Scientist: The target is an ACT domain-containing protein from a Phycisphaerae bacterium: MAFKIERIEVWSSNLHDKPGALARKLTGLTEAGVDMDFLLCRRTSAHAGLVFVAPIKGARQIQAAKREKFERDSSVSVLRVEGPNKPGTSAMISQRLAQAGINIAGVSTTGTGRKFVAYLAFDDTHDAAQALRLLHKL

The starting antibody Fv, numbered sequentially along each chain, is: VH: EVQLQQSGAELVKPGASVKLSCTASGFSIRRYQIHWVKQRPEQGLEWIGRIGHRLGLLRYDPKFQGKATITADTSSNSAYLQVSSLTSEDTAVYYCARLDAFDSELDYWGQGTSVTVSS VL: DIQMTQTTSSLSASLGDRVTISCRASQDIVGFVNWYQQKPDGTVKLLIYYGSKLYSGVPSRFSGSGSGTDYSLTISNLEQEDVATYFCQQSLAYPITFGGGTKLEIK

Predicted structure:
């Protein structure tokens, strides 16, 4: 089974733990044409967190991201994995990475018709590099 | 505008410990890894270890396990390297560097801190 | 561990020359190679990342190439400011490892 694998540039912003805080930030991005395929929220304290988004493409979207206080973020490495949509694909990928000792910090998957797309997040960029190597061999 | 400012040169005795600092400006250490690299006189670069976006996310080259301790303080936007049980082999310049996770490159380096262990 | 070997430890060339510095990995590193310049004062800067990508602000006379285990840094039209030691580094696996360095001097 062949997968198309791409590294994704990730952006993050501080997020107050208040109703509607996430929605307001995401609305600003959507108005600039951002089509978010990856979204991860991570709590950093009882009252604060980070929201991670990808992709941000081109000057218009970058400026909108900056207006919403997003910055390029290197604390999380993200791979986009695309291939045929088969039952159990996410589990198989996760098992192969686990067998290699690679911890996945987050997963976002979509299966639409015959297409499977997953975004794999890693806290360690070298785990992402090893994952890319392993997944290329599938 | 991205800068890593390292603490000043150290002259230390064998058997002691030294703690080196690396302060970031122009970015938050919450969003990047900080790596430490050793360079002995007239020699190449040797990776010591790194600290990730969360305190306690640590990785060391096995050669430095127990010898080096890497910590960070997000409130001061600083990372630290402690080298213990100093010997003449620890005489070196120590660099901190920021890792960009996109392609795993050390894109900004501090100026280096010279540590001299004198017997 | 992945060993990175730069067999040429020092190299002399003339202004305007084209210089190639080689780096060999002990295993396939899938393009995960970075190149750094260390000036005589100790300043270290990134030049090339992921095998061939030119870092922002680096002159276009620097280029990277290679695949598998064999990688090169090329400096075309050598200038006086290029006097430095050049290191390759693999970024595929821990521990991160560097080549031994190639010191470039102007005749």
């Amino acid at each position: 089974m062949a997968f198309k694998i791409e590294r994704i540039e990730v952006w993050s912003s501080n997020l107050h733990d208040k109703p509607g805080a996430l929605a307001r930030k995401l609305t600003g991005l959507t108005e600039a044409g951002v089509d978010m395929d990856f979204l991860l929220c991570r709590r950093t304290s009882a009252h604060a967190g980070l929201v991670f988004v990808a992709p941000i493409k081109g000057a218009r979207q970058i400026q909108a991201a900056k207006r919403e206080k997003f910055e390029r973020d290197s604390s999380v490495s993200v791979l986009r994995v695309e291939g045929p949509n088969k039952p159990g694909t996410s589990a198989m990928i996760s098992q192969r990475l686990a067998q290699a000792g690679i911890n996945i910090a987050g997963v976002s998957t979509t299966g639409t018709g015959r297409k499977f797309v997953a975004y794999l997040a890693f806290d360690d960029t070298h785990d992402a590099a090893q994952a890319l190597r392993l997944l290329h061999k599938l | 505008e991205v800068q890593l400012q390292q603490s000043g040169a150290e002259l230390v005795k064998p058997g002691a410990s030294v703690k080196l600092s690396c302060t970031a400006s122009g970015f938050s250490i919450r969003r990047y890894q900080i790596h430490w690299v050793k360079q002995r006189p007239e020699q190449g670069l040797e990776w010591i270890g790194r600290i990730g976006h969360r305190l306690g996310l640590l990785r060391y080259d096995p050669k430095f396990q127990g010898k080096a301790t890497i910590t960070a303080d997000t409130s001061s936007n600083s990372a630290y390297l402690q080298v213990s049980s100093l010997t003449s082999e620890d005489t070196a310049v120590y660099y901190c560097a920021r890792l960009d996770a996109f392609d795993s490159e050390l894109d900004y380096w501090g100026q280096g801190t010279s540590v001299t262990v004198s017997s | 561990d992945i060993q990175m070997t730069q067999t040429t430890s020092s190299l002399s060339a003339s202004l305007g020359d084209r210089v190639t510095i080689s780096c060999r990995a002990s295993q396939d590193i899938v393009g995960f190679v970075n190149w750094y310049q260390q000036k005589p004062d100790g300043t270290v800067k990134l030049l090339i990342y992921y095998g061939s990508k030119l870092y922002s602000g680096v002159p276009s006379r620097f280029s990277g190439s290679g695949s598998g285990t064999d990688y090169s840094l090329t400096i075309s039209n050598l200038e006086q400011e290029d006097v430095a030691t050049y290191f390759c580094q693999q970024s595929l696996a821990y521990p991160i490892t560097f080549g031994g360095g190639t010191k470039l001097e102007i005749k």

Colleague: None of these binders has been made or assayed, and all structures and binding effects are predictions.

Scientist: What does heavy F102D do? This CDR-H3 phenylalanine lies against target R7, I8 and E9, and its backbone hydrogen-bonds to R7.

Colleague: It is predicted to be severely damaging, and the mutant cannot be placed reliably on the target. Aspartate probably gives up the ring's broad contact while bringing negative charge near target E9.

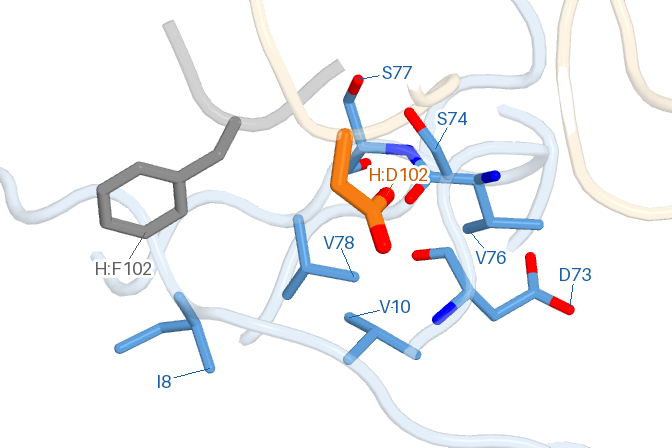
Heavy F102D is overlaid on the earlier pose near target I8, S74 and V76, with the old side chain gray, the new one orange and target residues blue. Throughout, dashed lines are the polar contacts of just the one model drawn; the discussion ignores those that don't recur across predictions.

Scientist: And heavy L99T? The leucine touches target T125 and makes a backbone hydrogen bond to target S74.

Colleague: That mutant underperforms badly in silico, with no dependable binding geometry. Threonine is shorter and branches next to the backbone, so it may lose the contact or distort CDR-H3.

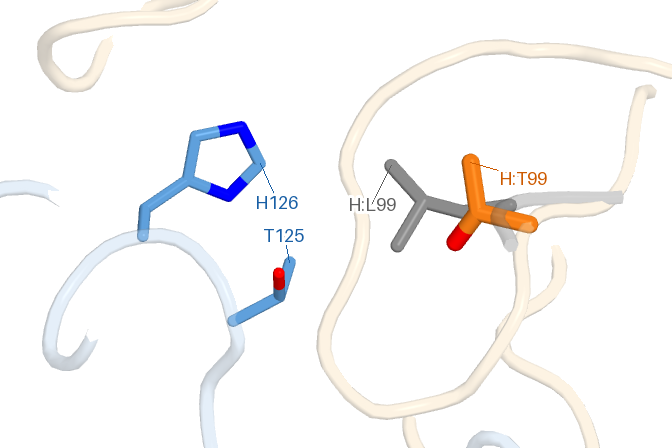
Heavy L99T is overlaid on the earlier pose beside target T125 and H126.

Scientist: Suppose heavy Q33F is paired with heavy F102Y. The glutamine grazes target D123, D124 and T125, and the phenylalanine covers target R7 to E9.

Colleague: The pair is predicted to be highly damaging. With the pose uncertain and two changes at once, neither can be singled out.

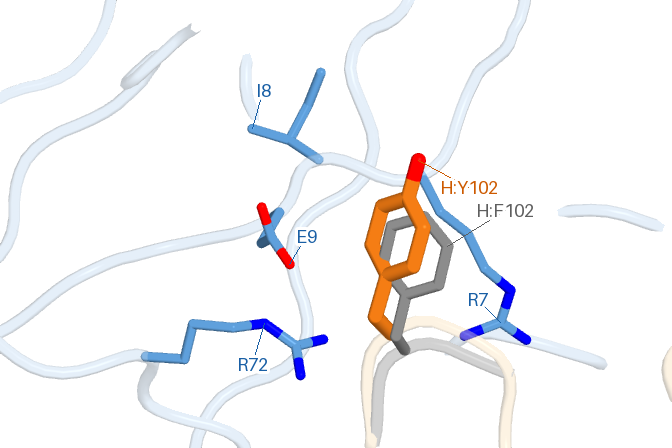
Heavy F102Y is shown with target R7, I8, E9 and R72.

Scientist: What about light A93Q, in CDR-L3? The alanine just brushes target H126 and Q130.

Colleague: It is predicted to be tolerated, with no real change, so the starting design remains the incumbent. The glutamine hydrogen-bonds to target Q130, and heavy R30 gains a bond to target N14. Exposed hydrogen bonds may add little because they replace bonds to water.

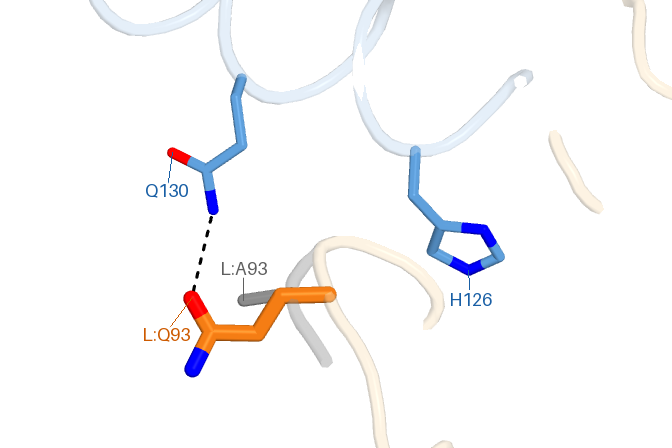
Light A93Q is shown with target H126 and Q130.

Scientist: Take heavy A101N, F102W and D103E together. The alanine touches target S74 and bonds through its backbone to S74 and target T125. The phenylalanine meets target R7 to E9, and the aspartate forms a salt bridge with R7.

Colleague: In silico this mutant underperforms by a wide margin and finds no convincing pose. All three side chains grow, which could overcrowd a closely fitted loop.

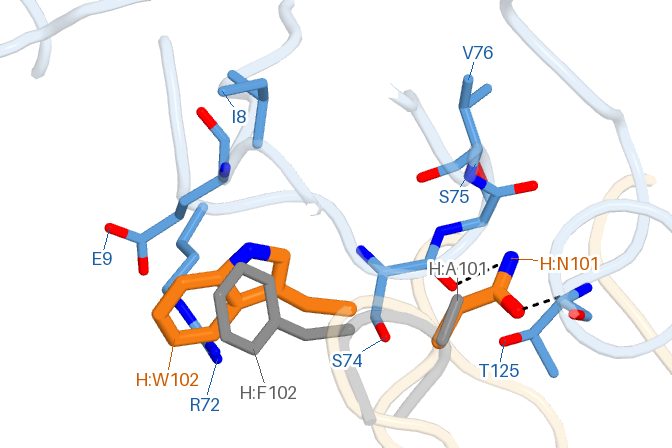
Heavy A101N and F102W are shown with target I8, E9, S74 and T125.

Scientist: How do heavy L57R and light Y94R fare? The leucine has no lasting target contact, while the tyrosine rests against target D124 and H126 and hydrogen-bonds to D124.

Colleague: They are predicted to be advantageous, and both enter the incumbent. Heavy R57 forms a salt bridge with target D123. Light R94 keeps the tyrosine's neighbors and makes salt bridges with target D124 and D127. Elsewhere, heavy R54 reaches target L50 and takes over from heavy R31 in pairing with target D73, and heavy L99 loses its bond to target S74. Matching the aspartate cluster with positive charge probably explains the gain, though the credit cannot be divided.

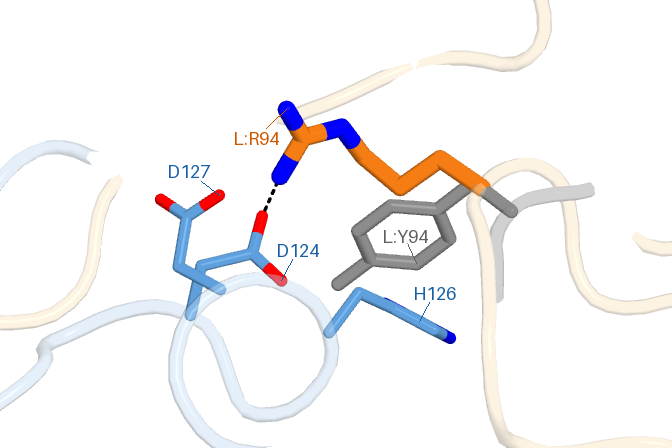
Light Y94R is shown with target D124, H126 and D127.

Scientist: Now heavy Y32L and Q33L, with light S91D? The tyrosine leans on target S74, the glutamine here bonds to the backbone of target S75, and the serine skims target H126 and A129.

Colleague: The combination is predicted to be very damaging, and its placement is unreliable. Losing the ring, losing the hydrogen bond or adding an acid near an acidic patch could each contribute.

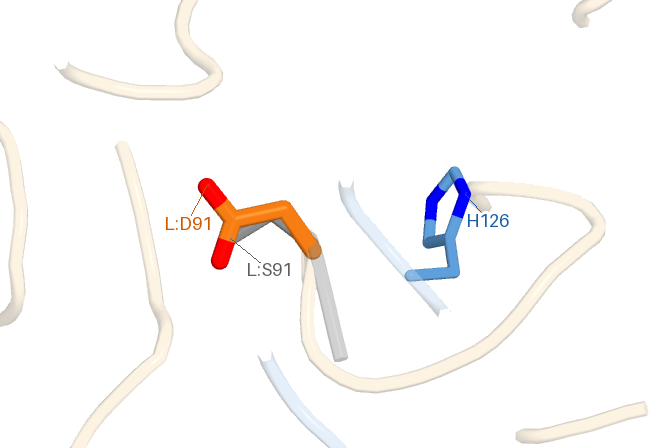
Light S91D is overlaid on the earlier pose beside target H126.

Scientist: Light L92 sits against A129 and Q130 on a target helix. What happens with light L92F?

Colleague: It underperforms the incumbent heavily in silico. There is no trustworthy pose to inspect, but a rigid ring may not fit where leucine does.

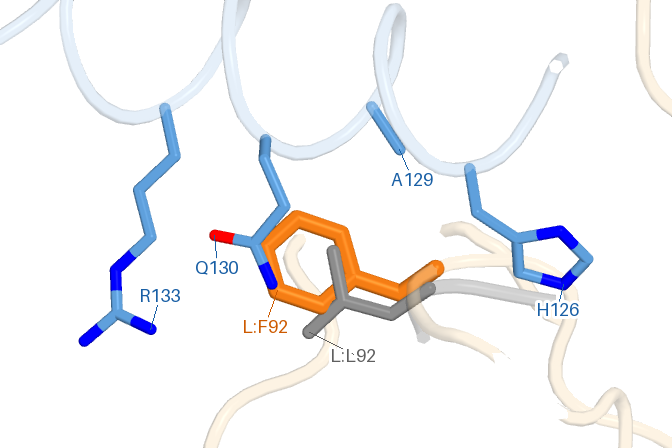
Light L92F is shown with target H126, A129, Q130 and R133.

Scientist: Consider heavy Y32K, heavy S104N and light L92P. The tyrosine contacts target S74, the serine only grazes target R7 and T125, and the leucine meets target A129 and Q130.

Colleague: Together they are predicted to be strongly damaging, leaving the geometry unresolved. Two established contacts are altered, and proline may also reshape CDR-L3, so the cause is ambiguous.

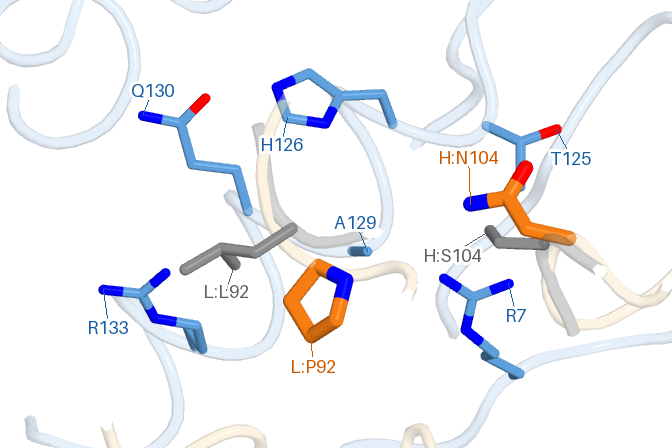
Light L92P and heavy S104N are shown with target R7, T125, A129 and Q130.

Scientist: And heavy G56S, where the CDR-H2 glycine has a faint contact with target D123?

Colleague: The mutation is predicted to be tolerated, about level with the incumbent, and is not kept. The serine makes no persistent target contact, which may explain the indifference, although light L92 picks up target R133.

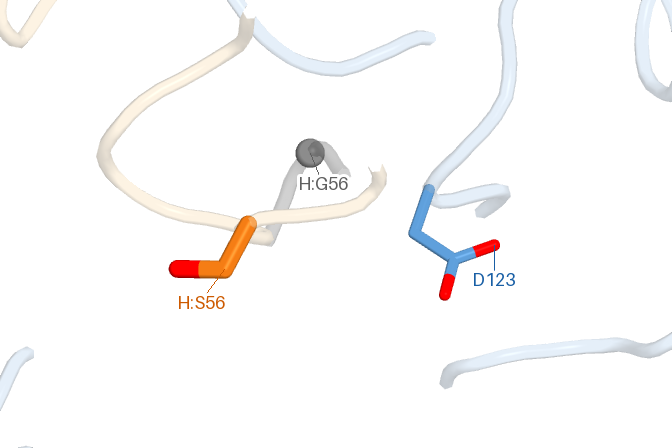
Heavy G56S is shown with target D123.

Scientist: What of heavy G52L, H53R and D103K? In the incumbent, neither the glycine nor the histidine holds a stable target contact, and the aspartate only brushes target R7.

Colleague: This mutant outperforms in silico and becomes the incumbent, with all three mutations. The leucine nestles against target S75, V76 and D123, while the arginine and lysine stay unengaged. Heavy Q33 gains contact with S75 and light R94 bonds to target H126, though a few contacts lapse, including light L92 with target A129. Leucine filling a gap is a plausible reason, but it is not isolated from the added positive charge.

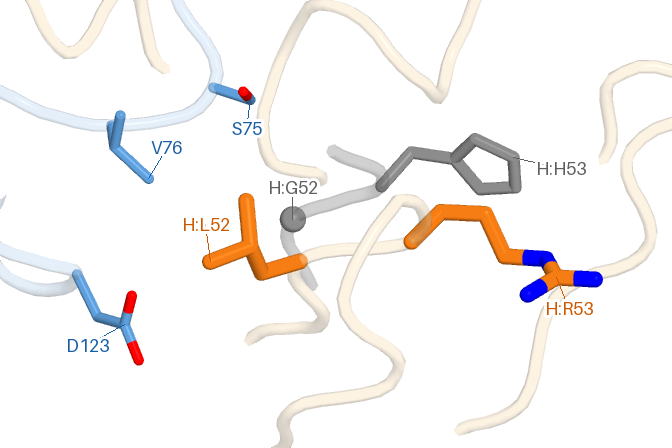
Heavy G52L and H53R are shown with target S75, V76 and D123.

Scientist: How does heavy Q33F do alone? The glutamine now touches target S75 and hydrogen-bonds to the backbones of S75 and target D123.

Colleague: It is predicted to be advantageous and joins the incumbent. The ring only skims target S74, S75 and D123, so its own contacts do not explain the gain. It may help neighboring loops settle: heavy R31 regains target D73, heavy L99 meets target T125, and heavy A101 adds a backbone bond to S74. Meanwhile heavy L52 loses target V76 and D123, and heavy R59 loses its salt bridge with target D124. The earlier loss with this mutation may therefore reflect heavy F102Y or the different background.

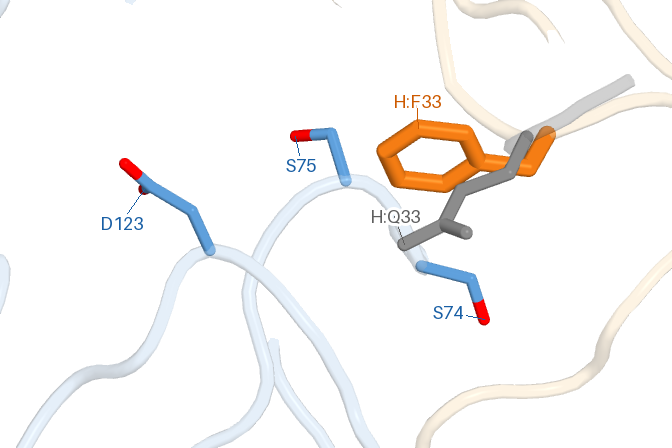
Heavy Q33F is shown with target S74, S75 and D123.

Scientist: And heavy Y32L by itself, replacing the tyrosine against target S74?

Colleague: The mutant underperforms drastically in silico, with no credible pose. Leucine apparently cannot replace the tyrosine, whose flat ring may both cover S74 and support CDR-H1.

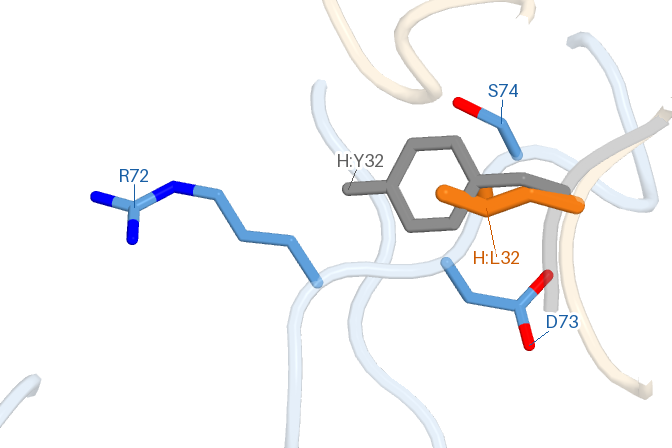
Heavy Y32L is overlaid on the earlier pose near target R72, D73 and S74.

Scientist: What about heavy Y32S, L52Q and L99I, whose present side chains touch target S74, S75 and T125, respectively?

Colleague: That set is predicted to be deeply damaging, and the complex is poorly defined. Losing the tyrosine could suffice, and isoleucine shares threonine's branching near the backbone, but the effects cannot be separated.

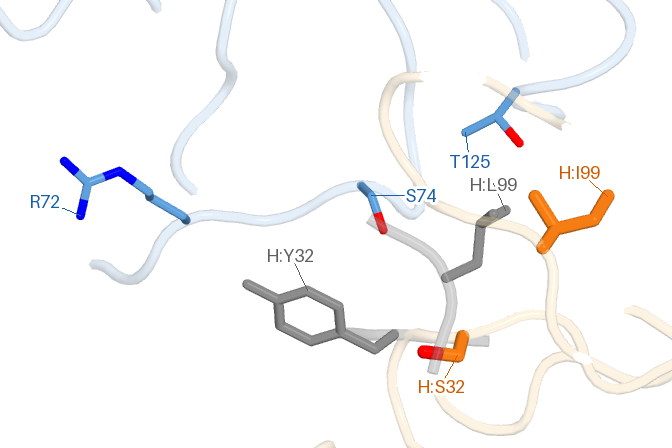
Heavy Y32S and L99I are shown with target R72, S74 and T125.

Scientist: Which design comes out best overall?

Colleague: The one carrying heavy Q33F, G52L, H53R, L57R and D103K with light Y94R. It far outperforms the start in silico, and its interface is modelled with confidence. Its sequence is: VH: EVQLQQSGAELVKPGASVKLSCTASGFSIRRYFIHWVKQRPEQGLEWIGRILRRLGRLRYDPKFQGKATITADTSSNSAYLQVSSLTSEDTAVYYCARLDAFKSELDYWGQGTSVTVSS VL: DIQMTQTTSSLSASLGDRVTISCRASQDIVGFVNWYQQKPDGTVKLLIYYGSKLYSGVPSRFSGSGSGTDYSLTISNLEQEDVATYFCQQSLARPITFGGGTKLEIK

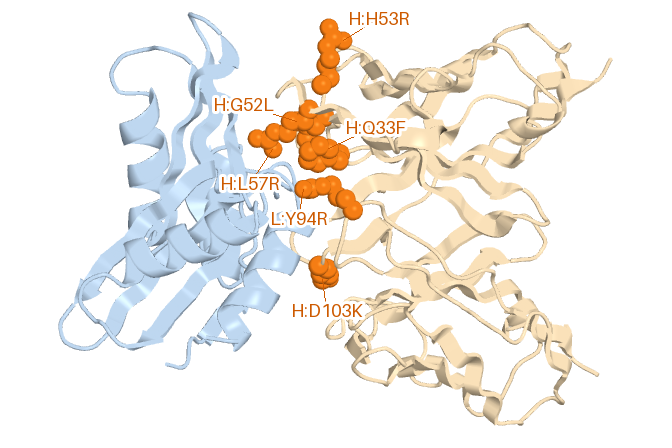
The final complex is shown with the target pale blue, the binder pale orange and the side chains that differ from the start as orange spheres.

Scientist: So what does this target want from a binder?

Colleague: The predictions favor positive side chains facing its acids: heavy R57 at target D123, heavy R50 at D124, light R94 at D124 and D127, and heavy R31 at E71 and D73.

They also favor a close fit along the target's S74 and S75 loop, with backbone hydrogen bonds from heavy R31 and a small heavy A101, tyrosine at heavy 32, leucine at heavy 52 and phenylalanine nearby at heavy 33. Heavy F102 covers target R7 to E9. On the target helix, heavy L99 meets T125, light I96 meets H126, light F32 and L92 share A129, and light V30 meets R133.

The changes to avoid are replacing heavy Y32, L99 or F102, or light L92. Every mutant altering one of them is predicted to fare far worse, and single mutations show it at each position. Extra polar groups at the fringe, as at light 93 or heavy 56, bring no predicted benefit.